Side-chain changes in a minibinder against the SCUBE3 CUB domain

The starting design is an 89-residue minibinder that lays its second and fourth helices across the strands of its target, the CUB domain of human signal peptide, CUB and EGF-like domain-containing protein 3 (SCUBE3). All structures and changes in binding described here come from computation, not measurement.

Target sequence: CGGELGEFTGYIESPNYPGNYPAGVECIWNINPPPKRKILIVVPEIFLPSEDECGDVLVMRKNSSPSSITTYETCQTYERPIAFTARSRKLWINFKTSEANSARGFQIPYVTY

Starting binder sequence: ATLDTIRRELREAFRDVPEPVATTLLDVVEEIAAPLLAQRRRDVRRAVRRAVRRYVRSIRRARRRNPRLTPREFFRGYQRFIEELLRIP

Binder Pro18 and Val21, in a loop, and Thr24, on helix 2, cover target Pro81 to Ala83. Further along helix 2, Val28, Glu31 and Ile32 gather around target Tyr113. Helix 4 runs from Pro71, against target Pro44, to Leu86, against target Phe8. Each step introduces mutations into the parent, the best binder so far, and is compared with it.

The first step combines p.Pro18Ile, p.Val21Ser and p.Thr24Asn, and predicted binding goes down. Binder residue 18 shifts from target Pro81 to Arg80, while Ser21 and Asn24 both hydrogen-bond to the backbone of target Ala83. These bonds may not repay the cost of stripping water from polar groups, and binder Arg72 also loses its hydrogen bond to target Tyr17.

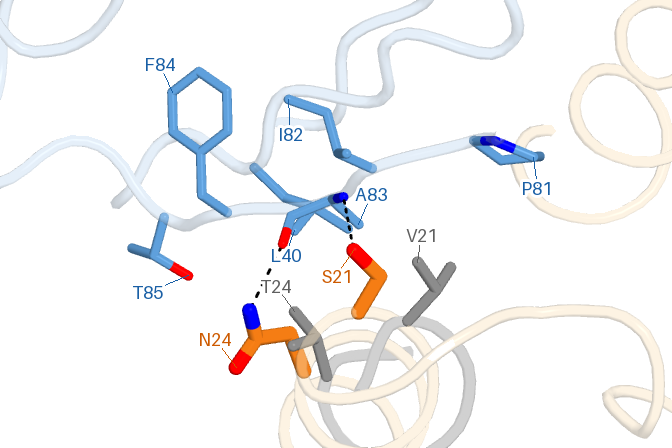
Mutations p.Val21Ser and p.Thr24Asn near target Ile82 and Ala83, with old side chains gray, new ones orange and target residues blue. Each close-up shows one of several predicted models, with close polar atoms joined by dashes; the text goes by what most predictions agree on, which may be fewer bonds.

On the next prediction, p.Val28Leu, p.Glu31Gln and p.Gln79Lys would make binding much weaker. Binder Leu28 keeps the valine's partners, but neutral Gln31 gives up the salt bridge to target Lys38. Lys79 bonds to target Thr9, whereas the glutamine reached the backbone of target Gly10 and Tyr110. Binder Ile32 and Tyr78 also lose packing, suggesting a wider disturbance.

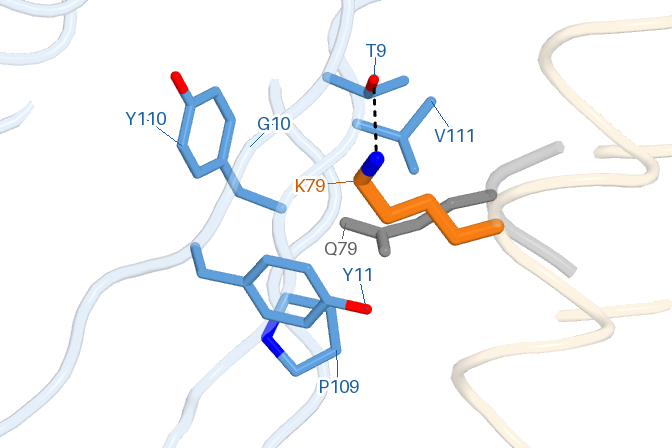
Mutation p.Gln79Lys beside target Thr9, Gly10 and Tyr11.

The set p.Asp27Pro, p.Val28Ala and p.Gln79Leu is computed to underperform the parent. Binder Ala28 no longer reaches target Leu40, and Leu79 packs against target Thr9, Tyr11 and Pro109 without the glutamine's hydrogen bonds. Binder position 27 makes no lasting contact, but proline there may strain helix 2.

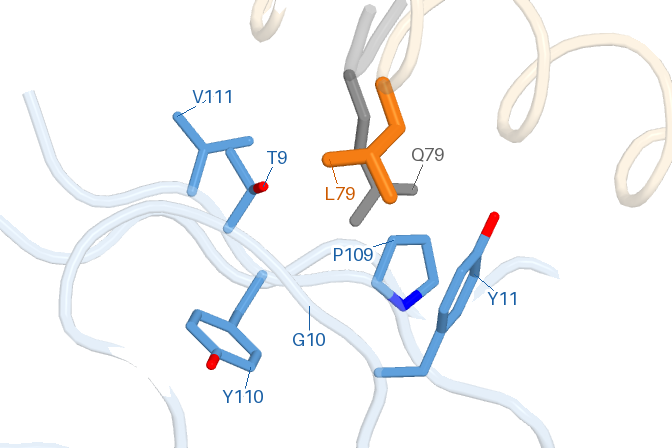
Mutation p.Gln79Leu with target Thr9, Tyr11 and Pro109.

If the binder undergoes p.Leu25Val, p.Phe75Pro and p.Glu83Gly, its complex is expected to form less readily. Binder residue 25 stays marginal, while Pro75 hardly reaches the patch of target Val42, Pro44 and Pro81 that phenylalanine covered. Gly83 cannot keep the hydrogen bond to target Thr9. Both proline and glycine may also destabilize helix 4.

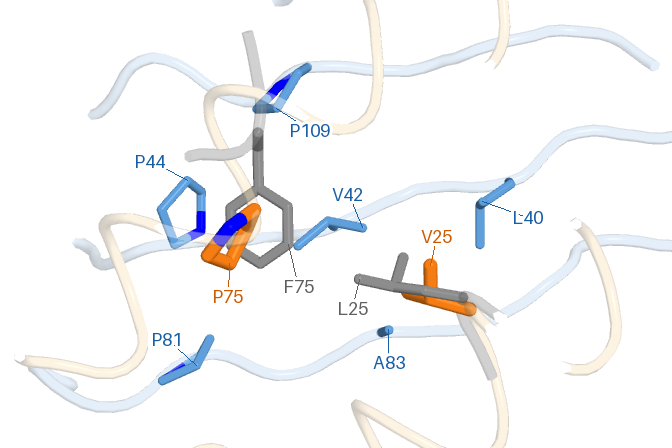
Mutations p.Phe75Pro and p.Leu25Val near target Leu40, Val42 and Pro44.

As far as modelled binding goes, p.Val21Ile with p.Glu31Asn and p.Glu83Gly is strongly detrimental. Binder Ile21 extends its packing from target Ile82 to Pro81 and Ala83. However, the glutamates' links to target Lys38 and Thr9 both disappear, which plausibly outweighs the added nonpolar contact.

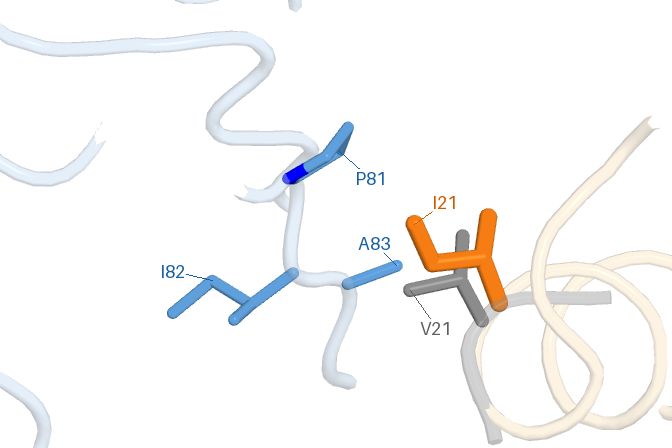
Mutation p.Val21Ile against target Pro81, Ile82 and Ala83.

With p.Gln79Met alone, binding is predicted to improve, and this variant becomes the parent. Methionine forgoes the hydrogen bonds to the target backbone, keeps target Thr9 and Pro109, and adds Val111. A flexible nonpolar chain seems to suit this strand surface, even though binder Arg72 loses its bond to target Tyr17 and binder Tyr78 its contact with target Leu40.

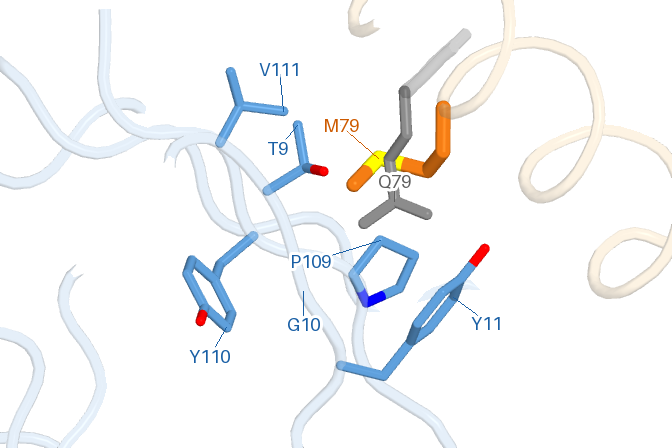
Mutation p.Gln79Met among target Thr9, Pro109 and Val111.

After p.Pro18Ser, p.Val28Ala and p.Phe75Trp, computed binding falls sharply. Binder Ser18 lets go of target Pro81, and Ala28 again falls short of target Leu40. Trp75 meets the same residues as phenylalanine, so its bulk brings no new partner to offset those losses.

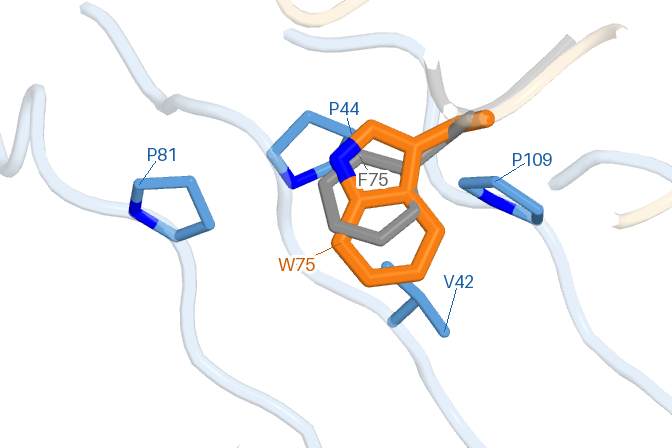
Mutation p.Phe75Trp over target Val42, Pro44 and Pro81.

According to the prediction, p.Arg40Gly, p.Phe75Met and p.Leu86Gln would make binding stronger, and all three are carried forward. Binder Met75 keeps target Val42 and exchanges Pro44 and Pro81 for Pro109. Gln86 replaces packing against target Phe8 with a hydrogen bond to the backbone of target Thr112. Binder loop position 40 has no stable target contact either way. The new bond and flexible packing may both help, but their shares cannot be separated.

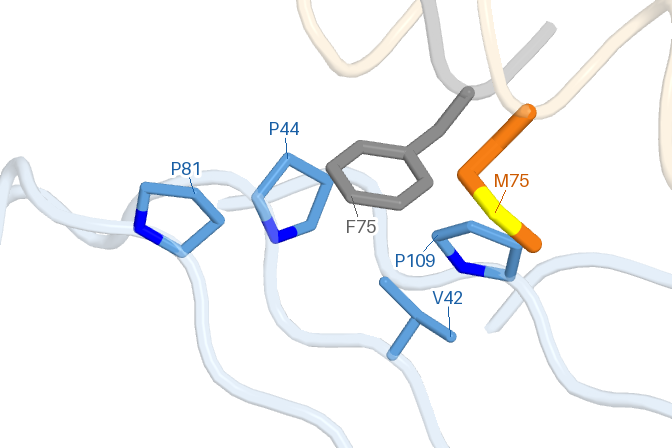
Mutation p.Phe75Met near target Val42 and Pro109.

Set against this new parent, p.Tyr78Asn underperforms by a wide margin in predicted binding. The parent's Tyr78 rests on target Leu40 and Val111, whereas asparagine holds neither. A short polar side chain is probably unable to span these two hydrophobic strand residues.

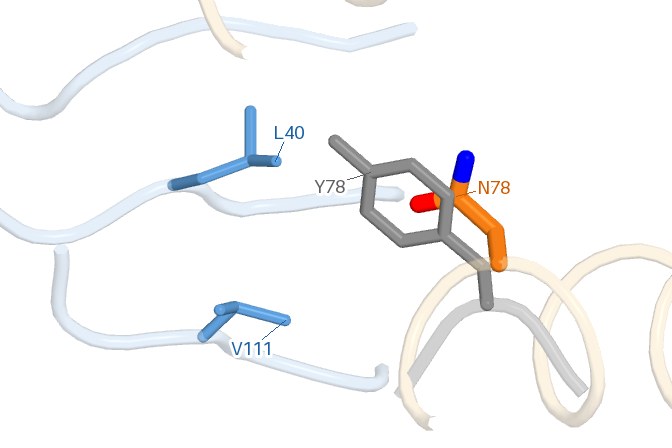
Mutation p.Tyr78Asn opposite target Leu40 and Val111.

If the binder takes on p.Leu25Lys, p.Val28Ala and p.Glu83Asp, the complex is expected to form far less readily. Ala28 loses target Leu40, and Asp83, with the same charge as glutamate but less reach, loses target Thr9. Binder Lys25 only grazes target Leu40 and may place a charge in nonpolar surroundings.

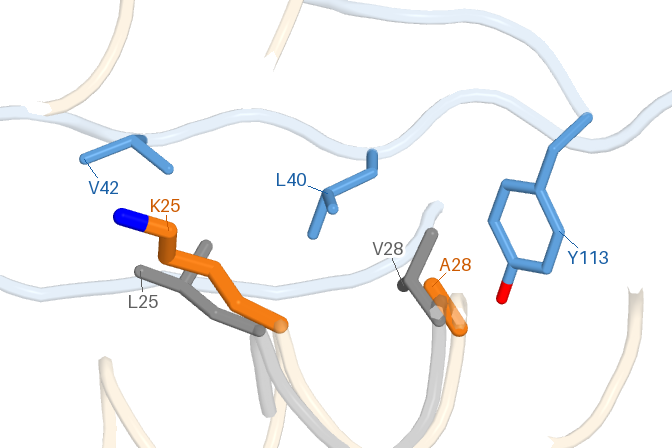
Mutations p.Val28Ala and p.Leu25Lys near target Leu40, Val42 and Tyr113.

For predicted binding, the combination of p.Val28Met, p.Arg76Met and p.Met79Tyr is highly detrimental. The variant cannot be placed reliably on the target, so its contacts are unknown. In the parent, Arg76 is peripheral, but Val28 and Met79 are both packed against the target, and larger replacements might crowd those sites.

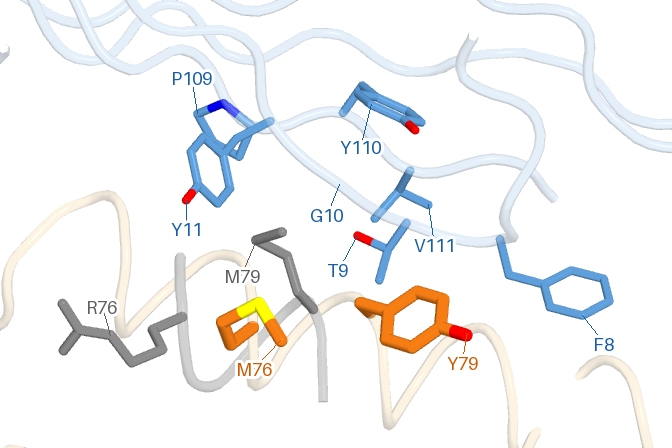
Mutations p.Met79Tyr and p.Arg76Met with target Thr9, Tyr11 and Pro109.

Were p.Met75Ser made, binding would be expected to suffer. Binder Met75 lies against target Val42 and Pro109, which serine merely brushes. This single mutation suggests that the patch needs a nonpolar side chain long enough to cover it.

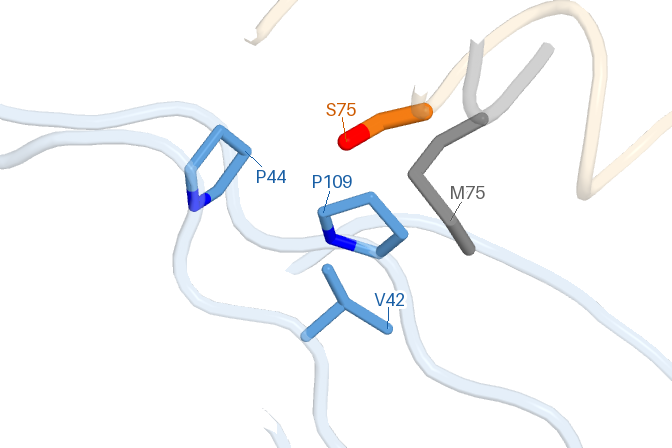
Mutation p.Met75Ser above target Val42, Pro44 and Pro109.

With p.Val28Ile, p.Glu31Arg and p.Tyr78Asn, computed binding drops steeply. No dependable arrangement of the complex emerges. The asparagine is already damaging alone, and arginine would bring a positive charge toward target Lys38, where the parent has a salt bridge.

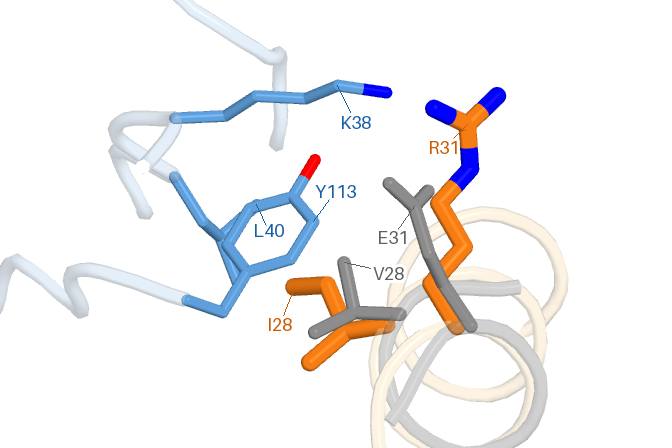
Mutations p.Glu31Arg and p.Val28Ile, laid onto the parent's pose, beside target Lys38, Leu40 and Tyr113.

As modelled, p.Val21Trp, p.Glu31Met and p.Met79Leu would make binding much weaker. The binder's placement is again uncertain, so new contacts cannot explain the result. Methionine cannot pair with the charge of target Lys38, and tryptophan may be too large where the parent's Val21 meets target Pro81, Ile82 and Ala83.

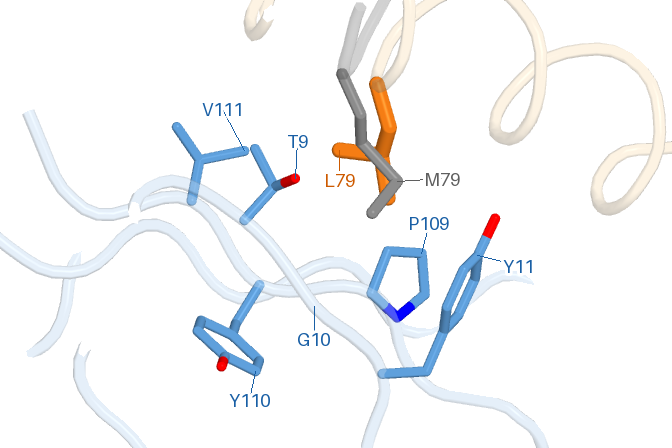
Mutation p.Met79Leu with target Thr9, Gly10, Tyr11 and Pro109.

The single mutation p.Val21Gly is computed to fall far short of the parent. Valine's packing across target Pro81, Ile82 and Ala83 shrinks to a glancing contact with Ala83. The side chain appears to anchor this binder loop, which glycine may also loosen.

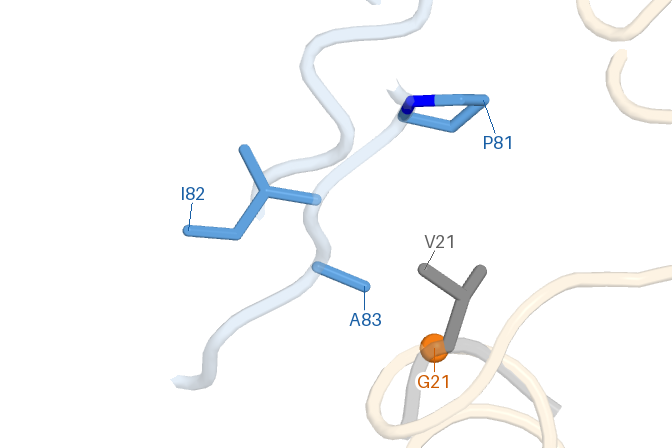
Mutation p.Val21Gly beside target Pro81, Ile82 and Ala83.

If the binder acquires p.Ala1Ser, p.Pro18Met and p.Pro71Val, the complex is predicted to form more readily, and this variant becomes the parent. Binder residue 1 stays uninvolved and Met18 leaves target Pro81, but binder Pro20 now settles against target Arg80 and Pro81. Val71 retains the proline's contacts with target Pro44 and Pro81. A resettled loop may account for the gain, although no single mutation can be credited.

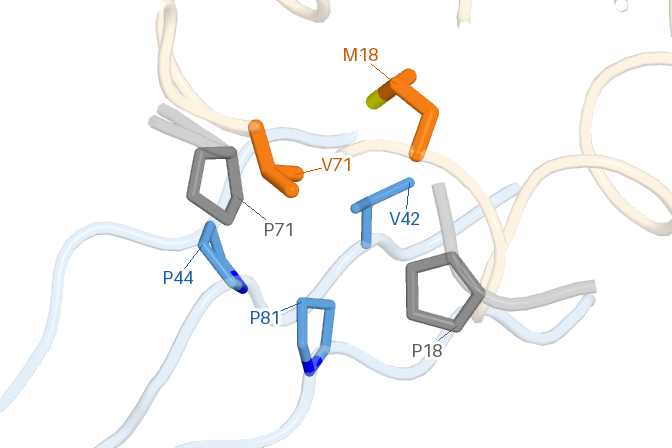
Mutations p.Pro71Val and p.Pro18Met near target Pro44 and Pro81.

Where computed binding is concerned, p.Val21Ser with p.Ile32Phe and p.Ile82Leu is severely detrimental. Binder Ser21 bonds to the backbone of target Ala83 but abandons target Pro81 and Ile82. Binder Pro20 loses its packing too, and binder Tyr78 leaves target Val111. Binder Phe32 and Leu82 both gain target Phe8, apparently a poor exchange.

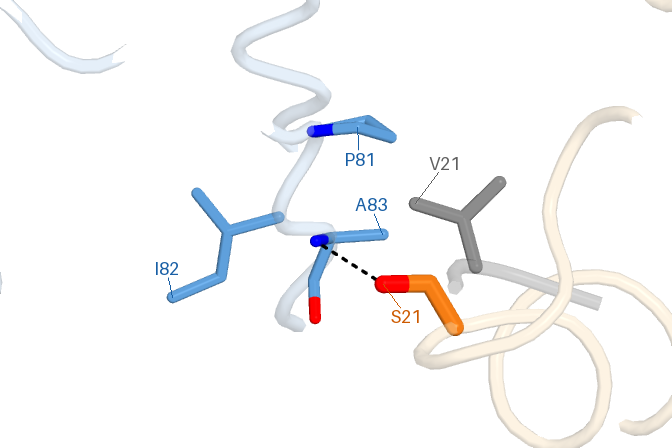
Mutation p.Val21Ser against target Pro81, Ile82 and Ala83.

If p.Arg72Tyr were made, predicted binding would be essentially untouched, so the parent stays. Its Arg72 hydrogen-bonds to target Tyr17 and Gln107 and forms a salt bridge with target Glu45. Tyrosine instead hydrogen-bonds to target Tyr17 and Glu45 and lies against Pro44 and Gln107, which seems to compensate for the lost charge pair.

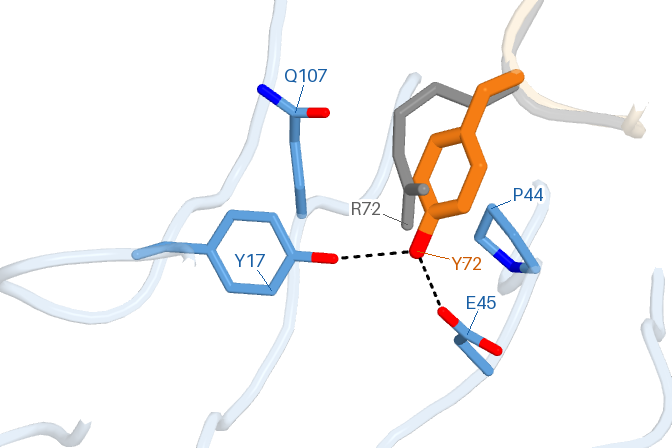
Mutation p.Arg72Tyr among target Tyr17, Pro44, Glu45 and Gln107.

With p.Leu25Ile, p.Arg72Tyr and p.Arg76Tyr together, predicted binding stays about level, and the parent is retained. Binder Tyr72 repeats the contacts of the previous step. Ile25 only skims target Leu40 and Val42, as Tyr76 does target Tyr11, so both remain as marginal as the residues they replace.

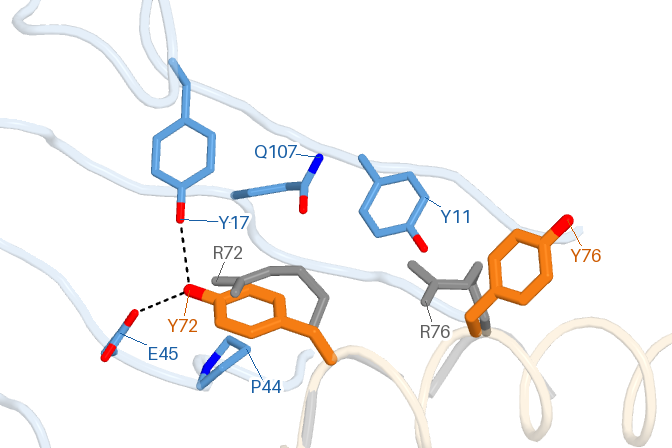
Mutations p.Arg72Tyr and p.Arg76Tyr near target Tyr11, Tyr17 and Glu45.

The best design overall carries p.Ala1Ser, p.Pro18Met, p.Arg40Gly, p.Pro71Val, p.Phe75Met, p.Gln79Met and p.Leu86Gln. It is predicted to bind far better than the starting design, and its interface is modelled with confidence.

Final binder sequence: STLDTIRRELREAFRDVMEPVATTLLDVVEEIAAPLLAQGRRDVRRAVRRAVRRYVRSIRRARRRNPRLTVREFMRGYMRFIEELQRIP

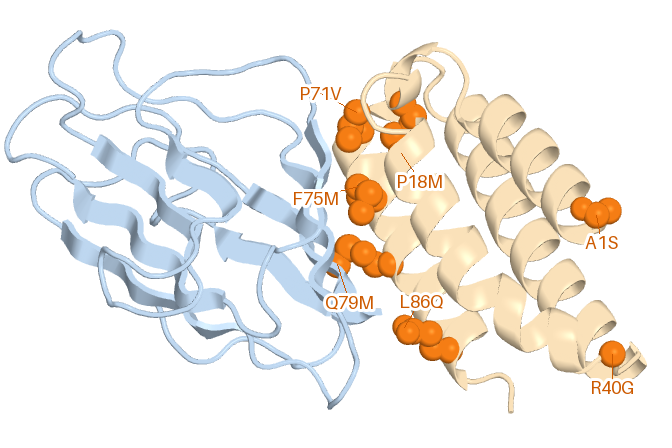
The whole final complex, with the target pale blue, the binder pale orange and side chains that differ from the start as orange spheres.

The predictions favor a binder that covers the target's strands with hydrophobic side chains of adequate reach. On helix 4, this means Met75 against target Val42 and Pro109, Tyr78 across target Leu40 and Val111, and Met79 between target Thr9 and Val111. The binder loop needs a compact nonpolar anchor, Val21, on target Pro81 to Ala83. Single mutations support each of these positions. Binder Val28, against target Leu40 and Tyr113, also appears preferred, though it is only changed in combination.

With the same caveat, the predictions favor polar links around this core: binder Glu31 to target Lys38, binder Glu83 to target Thr9, and binder Gln86 to the backbone of target Thr112. Binder position 72 accepts either arginine or tyrosine as a hydrogen-bonding partner for target Tyr17 and Glu45. The predictions disfavor shrinking the nonpolar anchors or making them polar, even for a new hydrogen bond. They also disfavor combinations that remove or shorten the two glutamates, or that put proline inside a contact helix.